Side-chain changes in an antibody Fv against a Microviridae nonstructural protein

A phenylalanine on one strand of the target, a nonstructural protein from Microviridae, met both chains of the starting antibody Fv, offering a surface to pack against and a backbone to hydrogen-bond with. Every structure and binding outcome described here was computed, not measured.

Target sequence: MITPMFCVYDITANLFGAPFLATNAPVAIRQFQQELTNEQVSGPMQTHPQDFKLFEVAVFNNEHGRILPHDQPLFLYQGSAKN

Starting design: VH: EVQLQQSGPELVKPGASVKMSCKASGYDTFLTQMHWVKQKPGQGLEWIGYIQLDKGNTKYNEKFKGKATLTSDKSSSTAYMELSSLTSEDSAVYYCARDNAFDYWGQGTLVTVSA VL: DIVMTQSPATLSVTPGDRVSLSCRASQSVDYYLHWYRQKSHESPRLLIKYADVLESGIPSRFSGSGSGSDFTLSINSVEPEDVGVYYCQNSYSYPYTFGSGTKLEIK

The predicted pose of the binder on its target:
């Protein structure tokens, strides 16, 4: 099975966060959107959502235990400031 | 406010070259791609290639290798496309478009190749 | 190269109609399929990205569905401003390719 792998990029820190898996790109985008608007936390993603981007960086093959990086990170979604 | 501002129309002779620009503003350009798309009058869309604005890495549609050359100026967030050895088949509108889902497009640059 | 086949080539409708536009890829593009509308004398505009994600600022009457090789763009109540040519586009593999388009007209 091939499962896409994603990272959140912090524009201010100039760093990618830890990679995570999701079913597909649309699912990862929705999860990221929900995290940016999560009212139960007040971390940097919630207070400065415009500083974060979501990328798809690789795929994971669970039959062979192999990570296959994309040629370039694929931009999926840009957080937006709320005003 | 994301903006992709393209250079104005070009009237050029067969065999010549033309270089057009696409200036990006209103967003962080780190790891962003600028794609170029050709549309002949009354026809569909054809992908030319992309350039990564900050690093200058390129990818070309094989059909356009030798025809199109993509460059960028990181300091001005401007992408350039040069078309060489122009023929009437190169007469088209050329768009720049942001990233791999083309969420923003420039207004297009009309190139007319006329003897 | 992945060939993107759109049908119908032209679709004539009355305002308020529900319409579906088809896009078929010659091989799987997974979810890496995008939909654009191009109005006369304008640049294309992104409507749906990654098969079913509605782009910000696009009316909710637009929706996308499908995965793999068969995709649909739906407009649940067509408005006069929806006139234009609709393109699907593969970003699964290089070269990126577009369908030939579906022209949406008002009767």
């Amino acid at each position: 099975m091939i499962t896409p792998m994603f990272c959140v990029y912090d524009i201010t820190a100039n760093l990618f966060g830890a990679p995570f898996l999701a079913t597909n790109a649309p699912v990862a985008i929705r999860q990221f959107q929900q995290e940016l608007t999560n009212e139960q936390v007040s971390g940097p993603m919630q207070t400065h959502p415009q500083d974060f981007k979501l990328f798809e960086v690789a795929v994971f093959n669970n039959e062979h235990g192999r990570i296959l990086p994309h040629d370039q990170p694929l931009f999926l979604y840009q957080g937006s400031a709320k005003n | 406010e994301v903006q992709l501002q393209q250079s104005g129309p070009e009237l050029v002779k067969p065999g010549a070259s033309v270089k057009m620009s696409c200036k990006a503003s209103g967003y962080d350009t780190f790891l962003t791609q600028m794609h170029w798309v050709k549309q002949k009058p009354g026809q569909g869309l054809e992908w030319i290639g992309y350039i990564q604005l900050d690093k200058g890495n390129t990818k070309y549609n094989e059909k356009f290798k030798g025809k199109a050359t993509l460059t960028s100026d990181k300091s001005s967030s401007t992408a350039y496309m040069e078309l060489s050895s122009l023929t009437s088949e190169d007469s088209a509108v050329y768009y720049c478009a942001r990233d791999n889902a083309f969420d923003y497009w420039g207004q297009g640059t009309l190139v007319t190749v006329s003897a | 190269d992945i060939v993107m086949t759109q049908s119908p080539a032209t679709l004539s409708v009355t305002p308020g109609d529900r319409v579906s536009l088809s896009c078929r890829a010659s091989q799987s593009v997974d979810y890496y399929l995008h939909w654009y509308r191009q109005k006369s004398h304008e640049s294309p505009r992104l409507l749906i990205k990654y098969a079913d994600v509605l782009e910000s600022g696009i009316p909710s009457r637009f929706s996308g569905s499908g995965s793999g090789s068969d995709f649909t763009l739906s407009i649940n109540s067509v408005e006069p401003e929806d006139v234009g040519v609709y393109y699907c586009q593969n970003s699964y593999s290089y070269p990126y390719t577009f369908g030939s388009g579906t022209k949406l007209e008002i009767k």

Residues were numbered sequentially along each chain, without an antibody numbering scheme. The phenylalanine was target Phe75, flanked by Leu74 and Leu76. The heavy-chain CDR-H3 loop and the light chain shared this strand, and the light chain also reached a target helix carrying Pro26, Ile29 and Arg30. Heavy-chain CDR-H1 lay against target Tyr9, Phe16, Lys53 and Phe55. Each mutant was built on and compared with the reference, meaning the best design up to that point.

Introduced into the starting design, heavy-chain Arg98→Lys + light-chain Tyr92→Lys + light-chain Tyr96→Leu improved the predicted affinity. Arg98, in CDR-H3, had only grazed target Phe75, and Lys98 made no lasting contact. Neither CDR-L3 position held the target before or after. Elsewhere, light-chain Tyr32 gained packing on target Leu74, while heavy-chain Asp28 lost a backbone hydrogen bond to target Lys53. The benefit may have been indirect and could not be assigned to one substitution. This mutant became the reference.

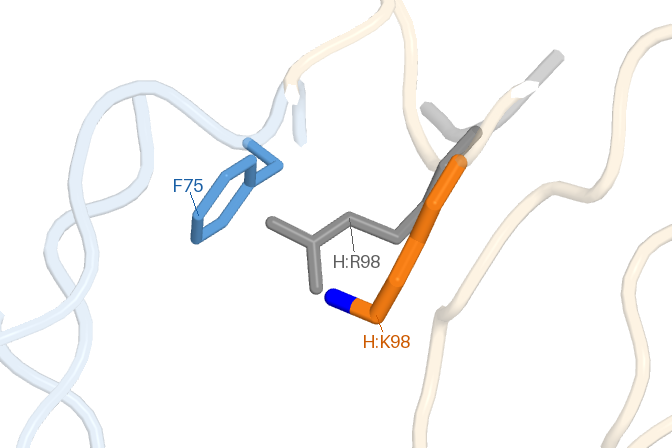
Heavy-chain Arg98→Lys beside target Phe75, with the old side chain in gray, the new one in orange and the target in blue, as in all the close-ups. These views use one predicted model apiece and draw its polar contacts as dashes; only those that persist from model to model count as bonds in the text.

Against the reference, light-chain Tyr31→Ile was predicted to make a far poorer binder. In CDR-L1, the tyrosine had hydrogen-bonded to target Asn24 and packed against Asn24 and Pro26. The isoleucine mutant could not be placed reliably on the target. Isoleucine has neither a hydroxyl nor a flat ring, and aromatic rings often stack well on proline, so either loss may have mattered. Tyr31 was kept.

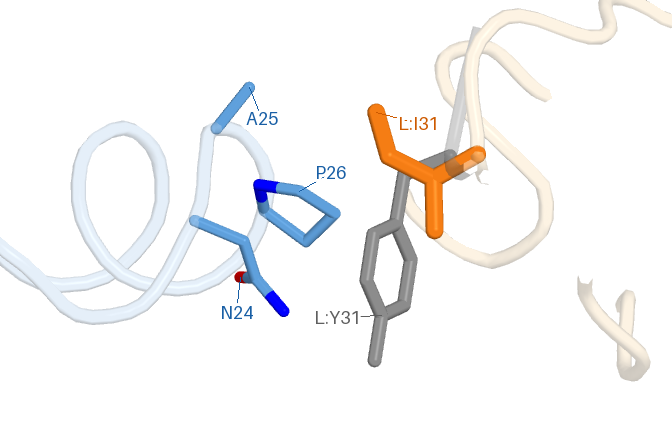
Light-chain Tyr31→Ile with target Asn24, Ala25 and Pro26.

The computed change in binding for heavy-chain Leu31→Asp + heavy-chain Asn100→Tyr + light-chain Val53→Trp was a large decrease. In the reference, Leu31 had rested on target Phe55 and Pro73, Asn100 on target Leu74, and Val53 on target Pro26 and Ile29. No dependable complex emerged for the mutant. A charge on a hydrophobic patch and bulky rings in place of smaller side chains were all plausible causes, and none of the substitutions was carried forward.

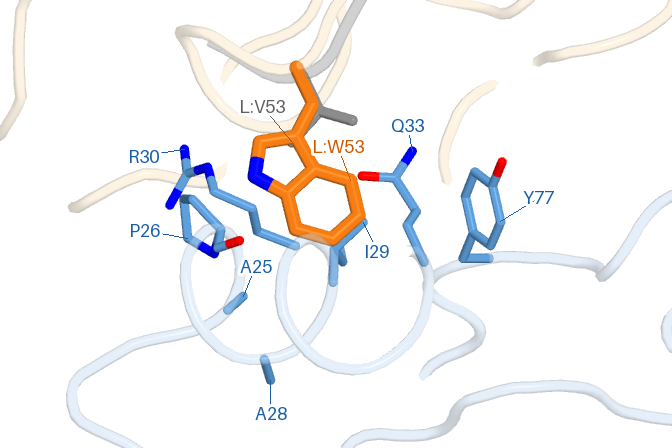
Light-chain Val53→Trp, laid onto the reference pose, near target Pro26, Ile29, Arg30 and Gln33.

According to the structural model, heavy-chain Phe30→Tyr + Asp99→Ser + Asp103→Phe sharply decreased binding. Phe30, in CDR-H1, had packed against target Tyr9 and Phe16. In CDR-H3, Asp99 had lain against target Phe75, which Asp103 only brushed. The mutant's position on the target was uncertain, leaving no new contacts to interpret. The added hydroxyl may have suited the aromatic patch poorly, or losing both aspartates may have reshaped CDR-H3. The reference stood.

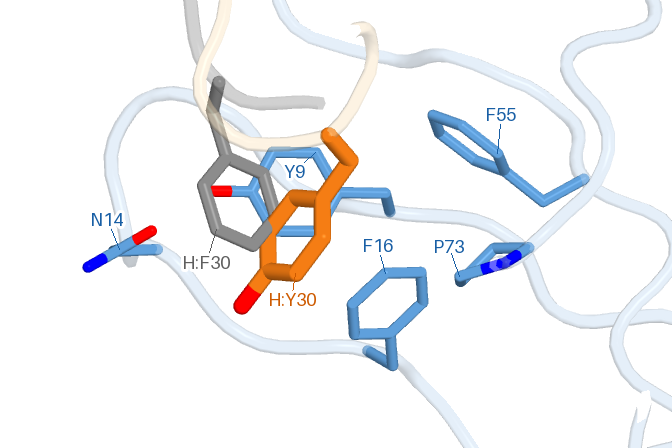
Heavy-chain Phe30→Tyr with target Tyr9, Asn14, Phe16 and Phe55.

With heavy-chain Phe30→Glu + light-chain Tyr31→Phe + light-chain Tyr32→Asp, the predicted affinity was severely compromised. Glu30 merely skimmed target Tyr9 and Asn14, where phenylalanine had packed on Tyr9 and Phe16. Phe31 preserved the packing on target Asn24 and Pro26, though not the hydrogen bond. Asp32 gave up the tyrosine's hydrogen bond to target Glu56 and its packing on Glu56 and Leu74, and was probably repelled by the glutamate.

Other contacts shifted as well. Heavy-chain Leu31 traded target Pro73 for Tyr9, heavy-chain Asp28 regained its backbone bond to target Lys53, and light-chain Tyr50 picked up target Ala25. The acidic substitutions looked the likelier causes of the decline, although neither was tested alone. The mutant was set aside.

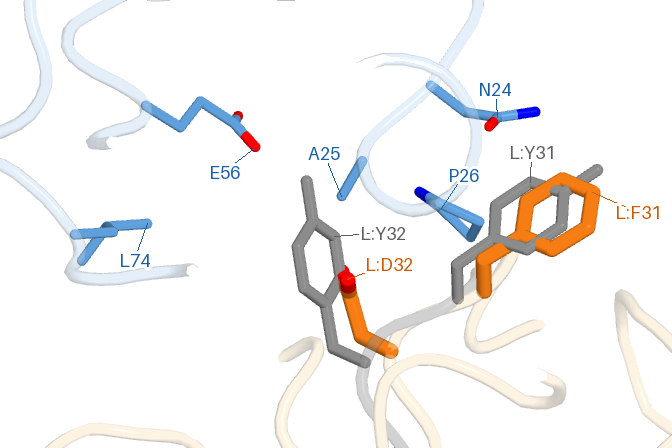
Light-chain Tyr31→Phe + Tyr32→Asp with target Asn24, Pro26, Glu56 and Leu74.

Compared with the reference, heavy-chain Leu31→Tyr + light-chain Tyr31→Phe + light-chain Tyr50→Ser gave a much poorer predicted binder. Tyr50, in CDR-L2, had bridged helix and strand, packing on target Pro26, Ile29 and Leu76 and hydrogen-bonding to the Phe75 backbone. Serine retains a hydroxyl but is probably too short to do the same. The other substitutions enlarged the residue facing target Phe55 and Pro73 and removed the hydroxyl facing target Asn24. With no trustworthy pose, their shares stayed unknown, and all were dropped.

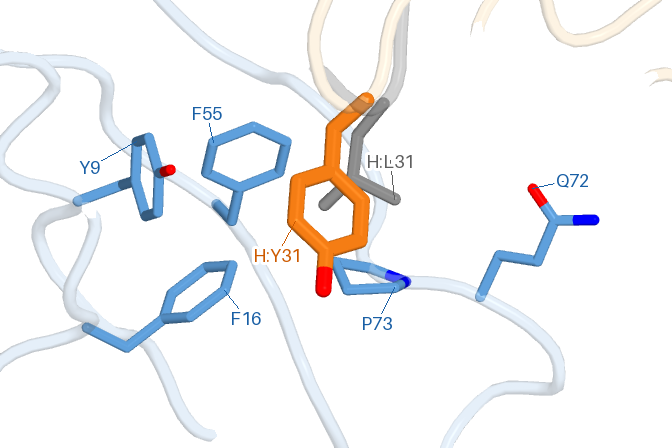
Heavy-chain Leu31→Tyr with target Phe16, Phe55 and Pro73.

For light-chain Tyr32→Arg, the calculated change in binding was a decrease. Arginine formed a salt bridge with target Glu56 in place of the tyrosine's hydrogen bond, but the packing on Glu56 and Leu74 disappeared. Complementary charge apparently could not make up for a ring that covered hydrophobic surface while also offering a polar tip. Tyr32 stayed.

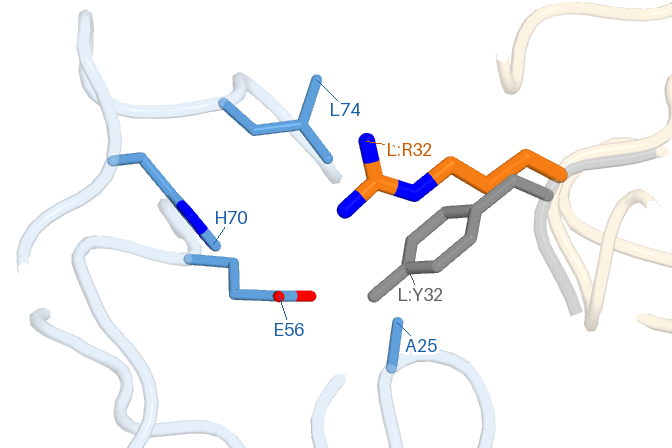
Light-chain Tyr32→Arg with target Glu56, His70 and Leu74.

In the structural model, heavy-chain Leu31→Gly weakened binding. Leucine had packed on target Phe55 and Pro73, whereas glycine, with no side chain, made no stable contact. Heavy-chain Asp28 recovered its backbone bond to target Lys53 and heavy-chain Gln52 settled against target Gln72, but these gains evidently fell short. Lost hydrophobic packing was the simplest explanation, perhaps along with a looser CDR-H1. Leucine was retained.

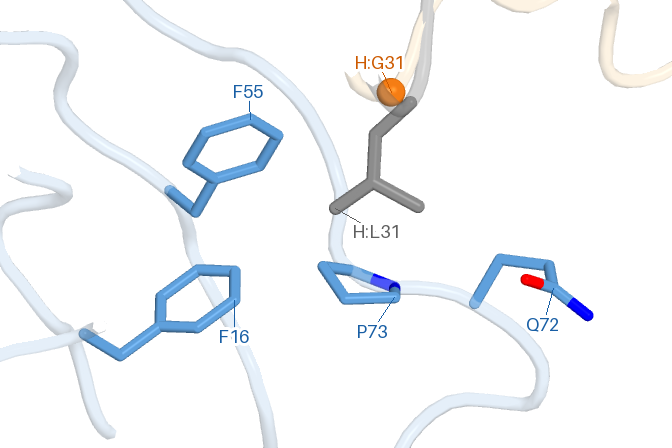
Heavy-chain Leu31→Gly with target Phe55, Gln72 and Pro73.

Introducing light-chain Lys49→Val + Tyr50→Val + Val53→Trp greatly reduced the predicted affinity. Lys49, a framework residue just before CDR-L2, had hydrogen-bonded to the backbone of target Leu76 and packed on Tyr77. Valine side chains cannot hydrogen-bond, so the substitutions at 49 and 50 would be expected to loosen the hold on that strand, while tryptophan may have crowded target Pro26 and Ile29. The mutant had no well-defined pose in which to check this, and it was discarded.

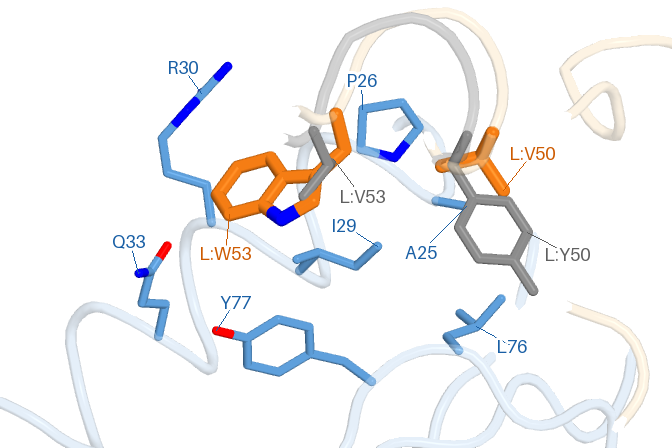
Light-chain Tyr50→Val + Val53→Trp with target Pro26, Ile29, Arg30 and Leu76.

Relative to the reference, light-chain Lys49→Arg was predicted to yield a better binder. Like lysine, arginine hydrogen-bonded to the target Leu76 backbone and packed on Tyr77, so the contacts alone did not explain the gain. Its broad, flat guanidinium group may have offered better bonding geometry or a better fit beside the aromatic ring. This mutant became the reference.

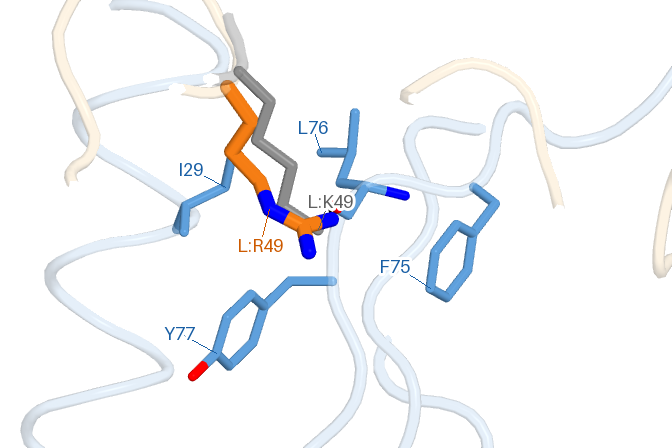
Light-chain Lys49→Arg with target Phe75, Leu76 and Tyr77.

Light-chain Asp52→Glu produced essentially no change in computed binding. Both acids formed a salt bridge from CDR-L2 to target Arg30, and the longer glutamate also packed on Pro26 and Arg30. The charge pair seemed to tolerate either length, with no evident return on the extra packing. Asp52 remained.

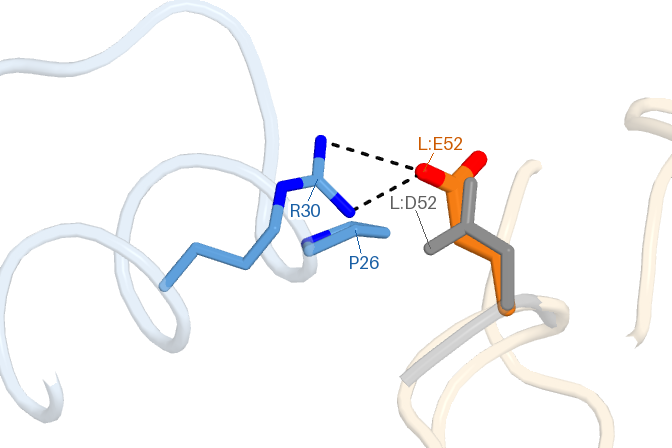
Light-chain Asp52→Glu with target Pro26 and Arg30.

According to the model, heavy-chain Leu31→Thr + heavy-chain Asn100→Phe + light-chain Tyr50→Ile weakened binding drastically. In the reference, both Asn100 and Tyr50 had hydrogen-bonded to the target Phe75 backbone, which the side chains of phenylalanine and isoleucine cannot do. Threonine also offered less hydrophobic surface to target Phe55 and Pro73. These explanations remained tentative because no convincing complex was obtained, and the reference was unchanged.

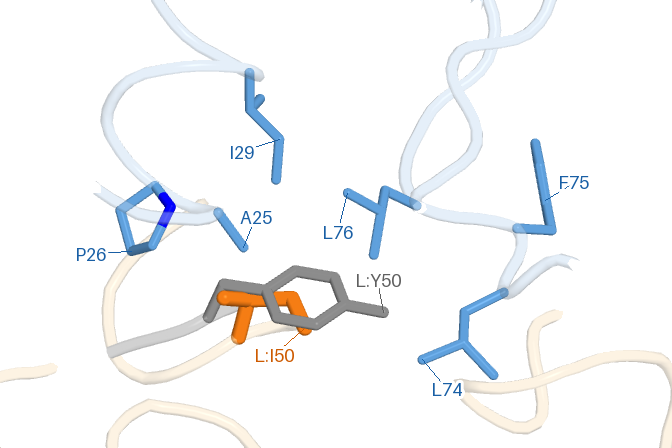
Light-chain Tyr50→Ile with target Pro26, Ile29, Phe75 and Leu76.

Placed in the binder, heavy-chain Met34→Ile left the predicted affinity about the same. Neither side chain at this CDR-H1 position made lasting contact with the target. One hydrophobic residue presumably stood in for the other without disturbing the loop. The substitution was not adopted.

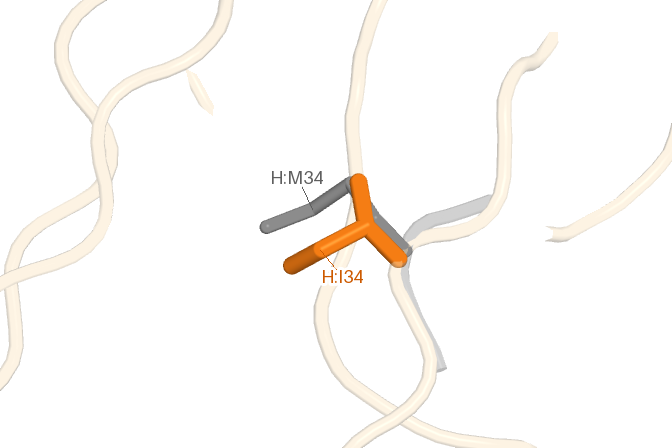
Heavy-chain Met34→Ile, with no target residue near enough to be drawn.

Set against the reference, heavy-chain Asn100→Asp was predicted to give a poorer binder. Aspartate still packed on target Leu74, but the hydrogen bond to the Phe75 backbone was gone, and a new one between heavy-chain Gln52 and target Gln72 did not compensate. The two side chains are nearly the same shape, which pointed to chemistry: the amide can donate a hydrogen bond, while the carboxylate cannot and is costly to bury. Asn100 was kept.

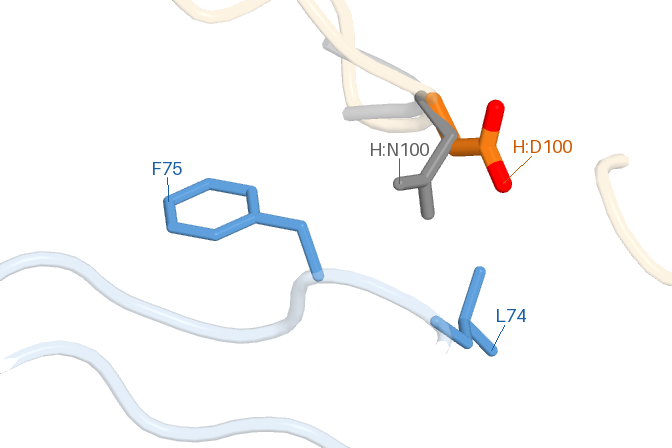
Heavy-chain Asn100→Asp with target Leu74 and Phe75.

The predicted effect of light-chain Val53→Ile was an increase in binding. Isoleucine maintained valine's packing on target Pro26 and Ile29 and extended it to Arg30, while heavy-chain Leu31 gained packing on target Phe16. The extra carbon probably filled space along the helix while preserving the branched shape that already fitted there. This mutant became the reference.

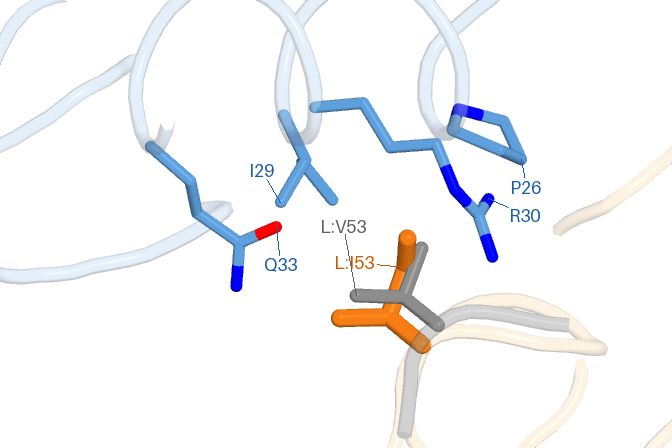
Light-chain Val53→Ile with target Pro26, Ile29, Arg30 and Gln33.

As modelled, heavy-chain Asn57→His + light-chain Tyr50→Lys + light-chain Ile53→Met decreased binding steeply. Asn57, in CDR-H2, had made only glancing contact with target Gln72. Tyr50 had packed on target Ile29 and Leu76 and bonded to the Phe75 backbone, and Ile53 had covered target Pro26, Ile29 and Arg30. The mutant could not be positioned with any certainty. Putting a charged lysine between hydrophobic residues was a plausible cause, though flexible methionine or the histidine may have contributed. None was retained.

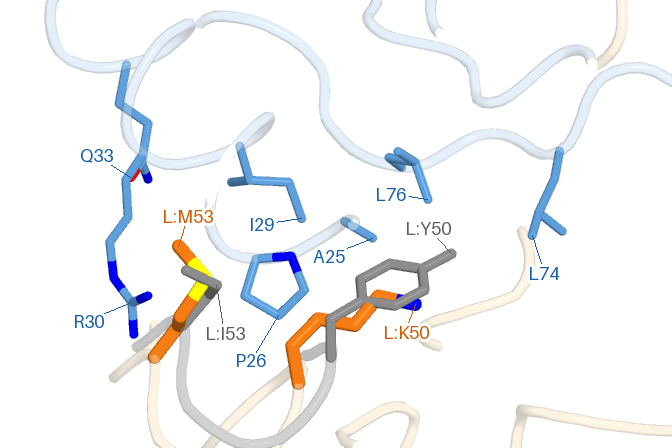
Light-chain Tyr50→Lys + Ile53→Met with target Pro26, Ile29, Arg30 and Leu76.

Introduced into the reference, light-chain Arg49→Lys lowered the predicted affinity. Lysine preserved the hydrogen bond to the target Leu76 backbone but lost the packing on Tyr77, while heavy-chain Gln52 gained a hydrogen bond to target Gln72. Lysine had reached Tyr77 in an earlier design, so that loss was at most a partial explanation. Still, the comparison favored arginine in both directions, and Arg49 stayed.

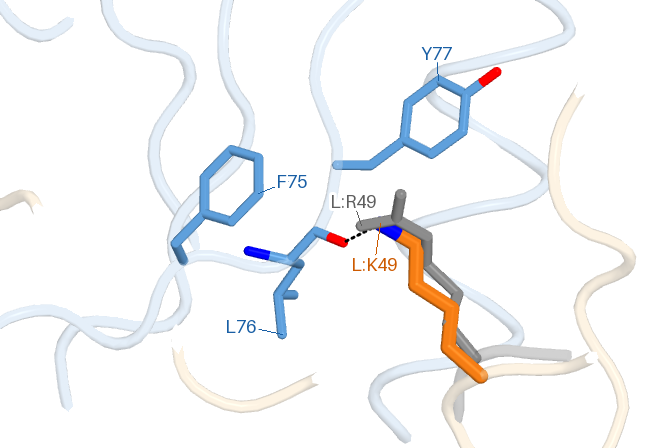
Light-chain Arg49→Lys with target Phe75, Leu76 and Tyr77.

The best design overall carried heavy-chain Arg98→Lys together with light-chain Lys49→Arg + Val53→Ile + Tyr92→Lys + Tyr96→Leu. It was predicted to bind far better than the starting design, and its interface was modelled with confidence.

Final design: VH: EVQLQQSGPELVKPGASVKMSCKASGYDTFLTQMHWVKQKPGQGLEWIGYIQLDKGNTKYNEKFKGKATLTSDKSSSTAYMELSSLTSEDSAVYYCAKDNAFDYWGQGTLVTVSA VL: DIVMTQSPATLSVTPGDRVSLSCRASQSVDYYLHWYRQKSHESPRLLIRYADILESGIPSRFSGSGSGSDFTLSINSVEPEDVGVYYCQNSKSYPLTFGSGTKLEIK

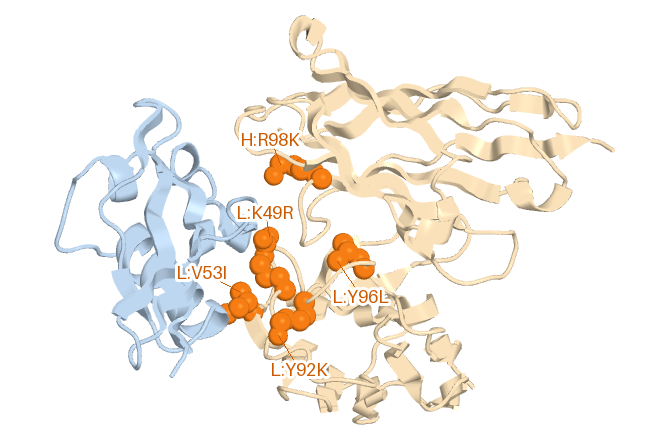
The whole final complex, with the target in pale blue, the binder in pale orange and the side chains that differ from the start as orange spheres.

The predictions favored a binder that held the target strand from Leu74 to Tyr77 through both backbone hydrogen bonds and packing. That meant a neutral amide at heavy-chain 100, arginine at light-chain 49 and tyrosine at light-chain 50, with heavy-chain Asp99 lying against target Phe75. Every mutant lacking Tyr50 fared far worse in the predictions, although each carried other substitutions too. Along the target helix, the preference was for isoleucine at light-chain 53 and tyrosine at light-chain 31, which in the final model packed on Asn24 and Pro26 without its earlier hydrogen bond. Either acid served at light-chain 52, opposite target Arg30.

Elsewhere, the models favored tyrosine at light-chain 32 to span target Glu56 and Leu74, and hydrophobic heavy-chain Phe30 and Leu31 over target Tyr9, Phe16, Phe55 and Pro73, with heavy-chain Asp28 paired to target Lys53. They argued against trading light-chain Tyr32 for a salt bridge, removing the ring at light-chain 31, stripping the side chain from heavy-chain 31 or putting an acid at heavy-chain 100. Acids at heavy-chain 30 and 31 and tryptophan at light-chain 53 also looked unpromising, though only on evidence from combined substitutions.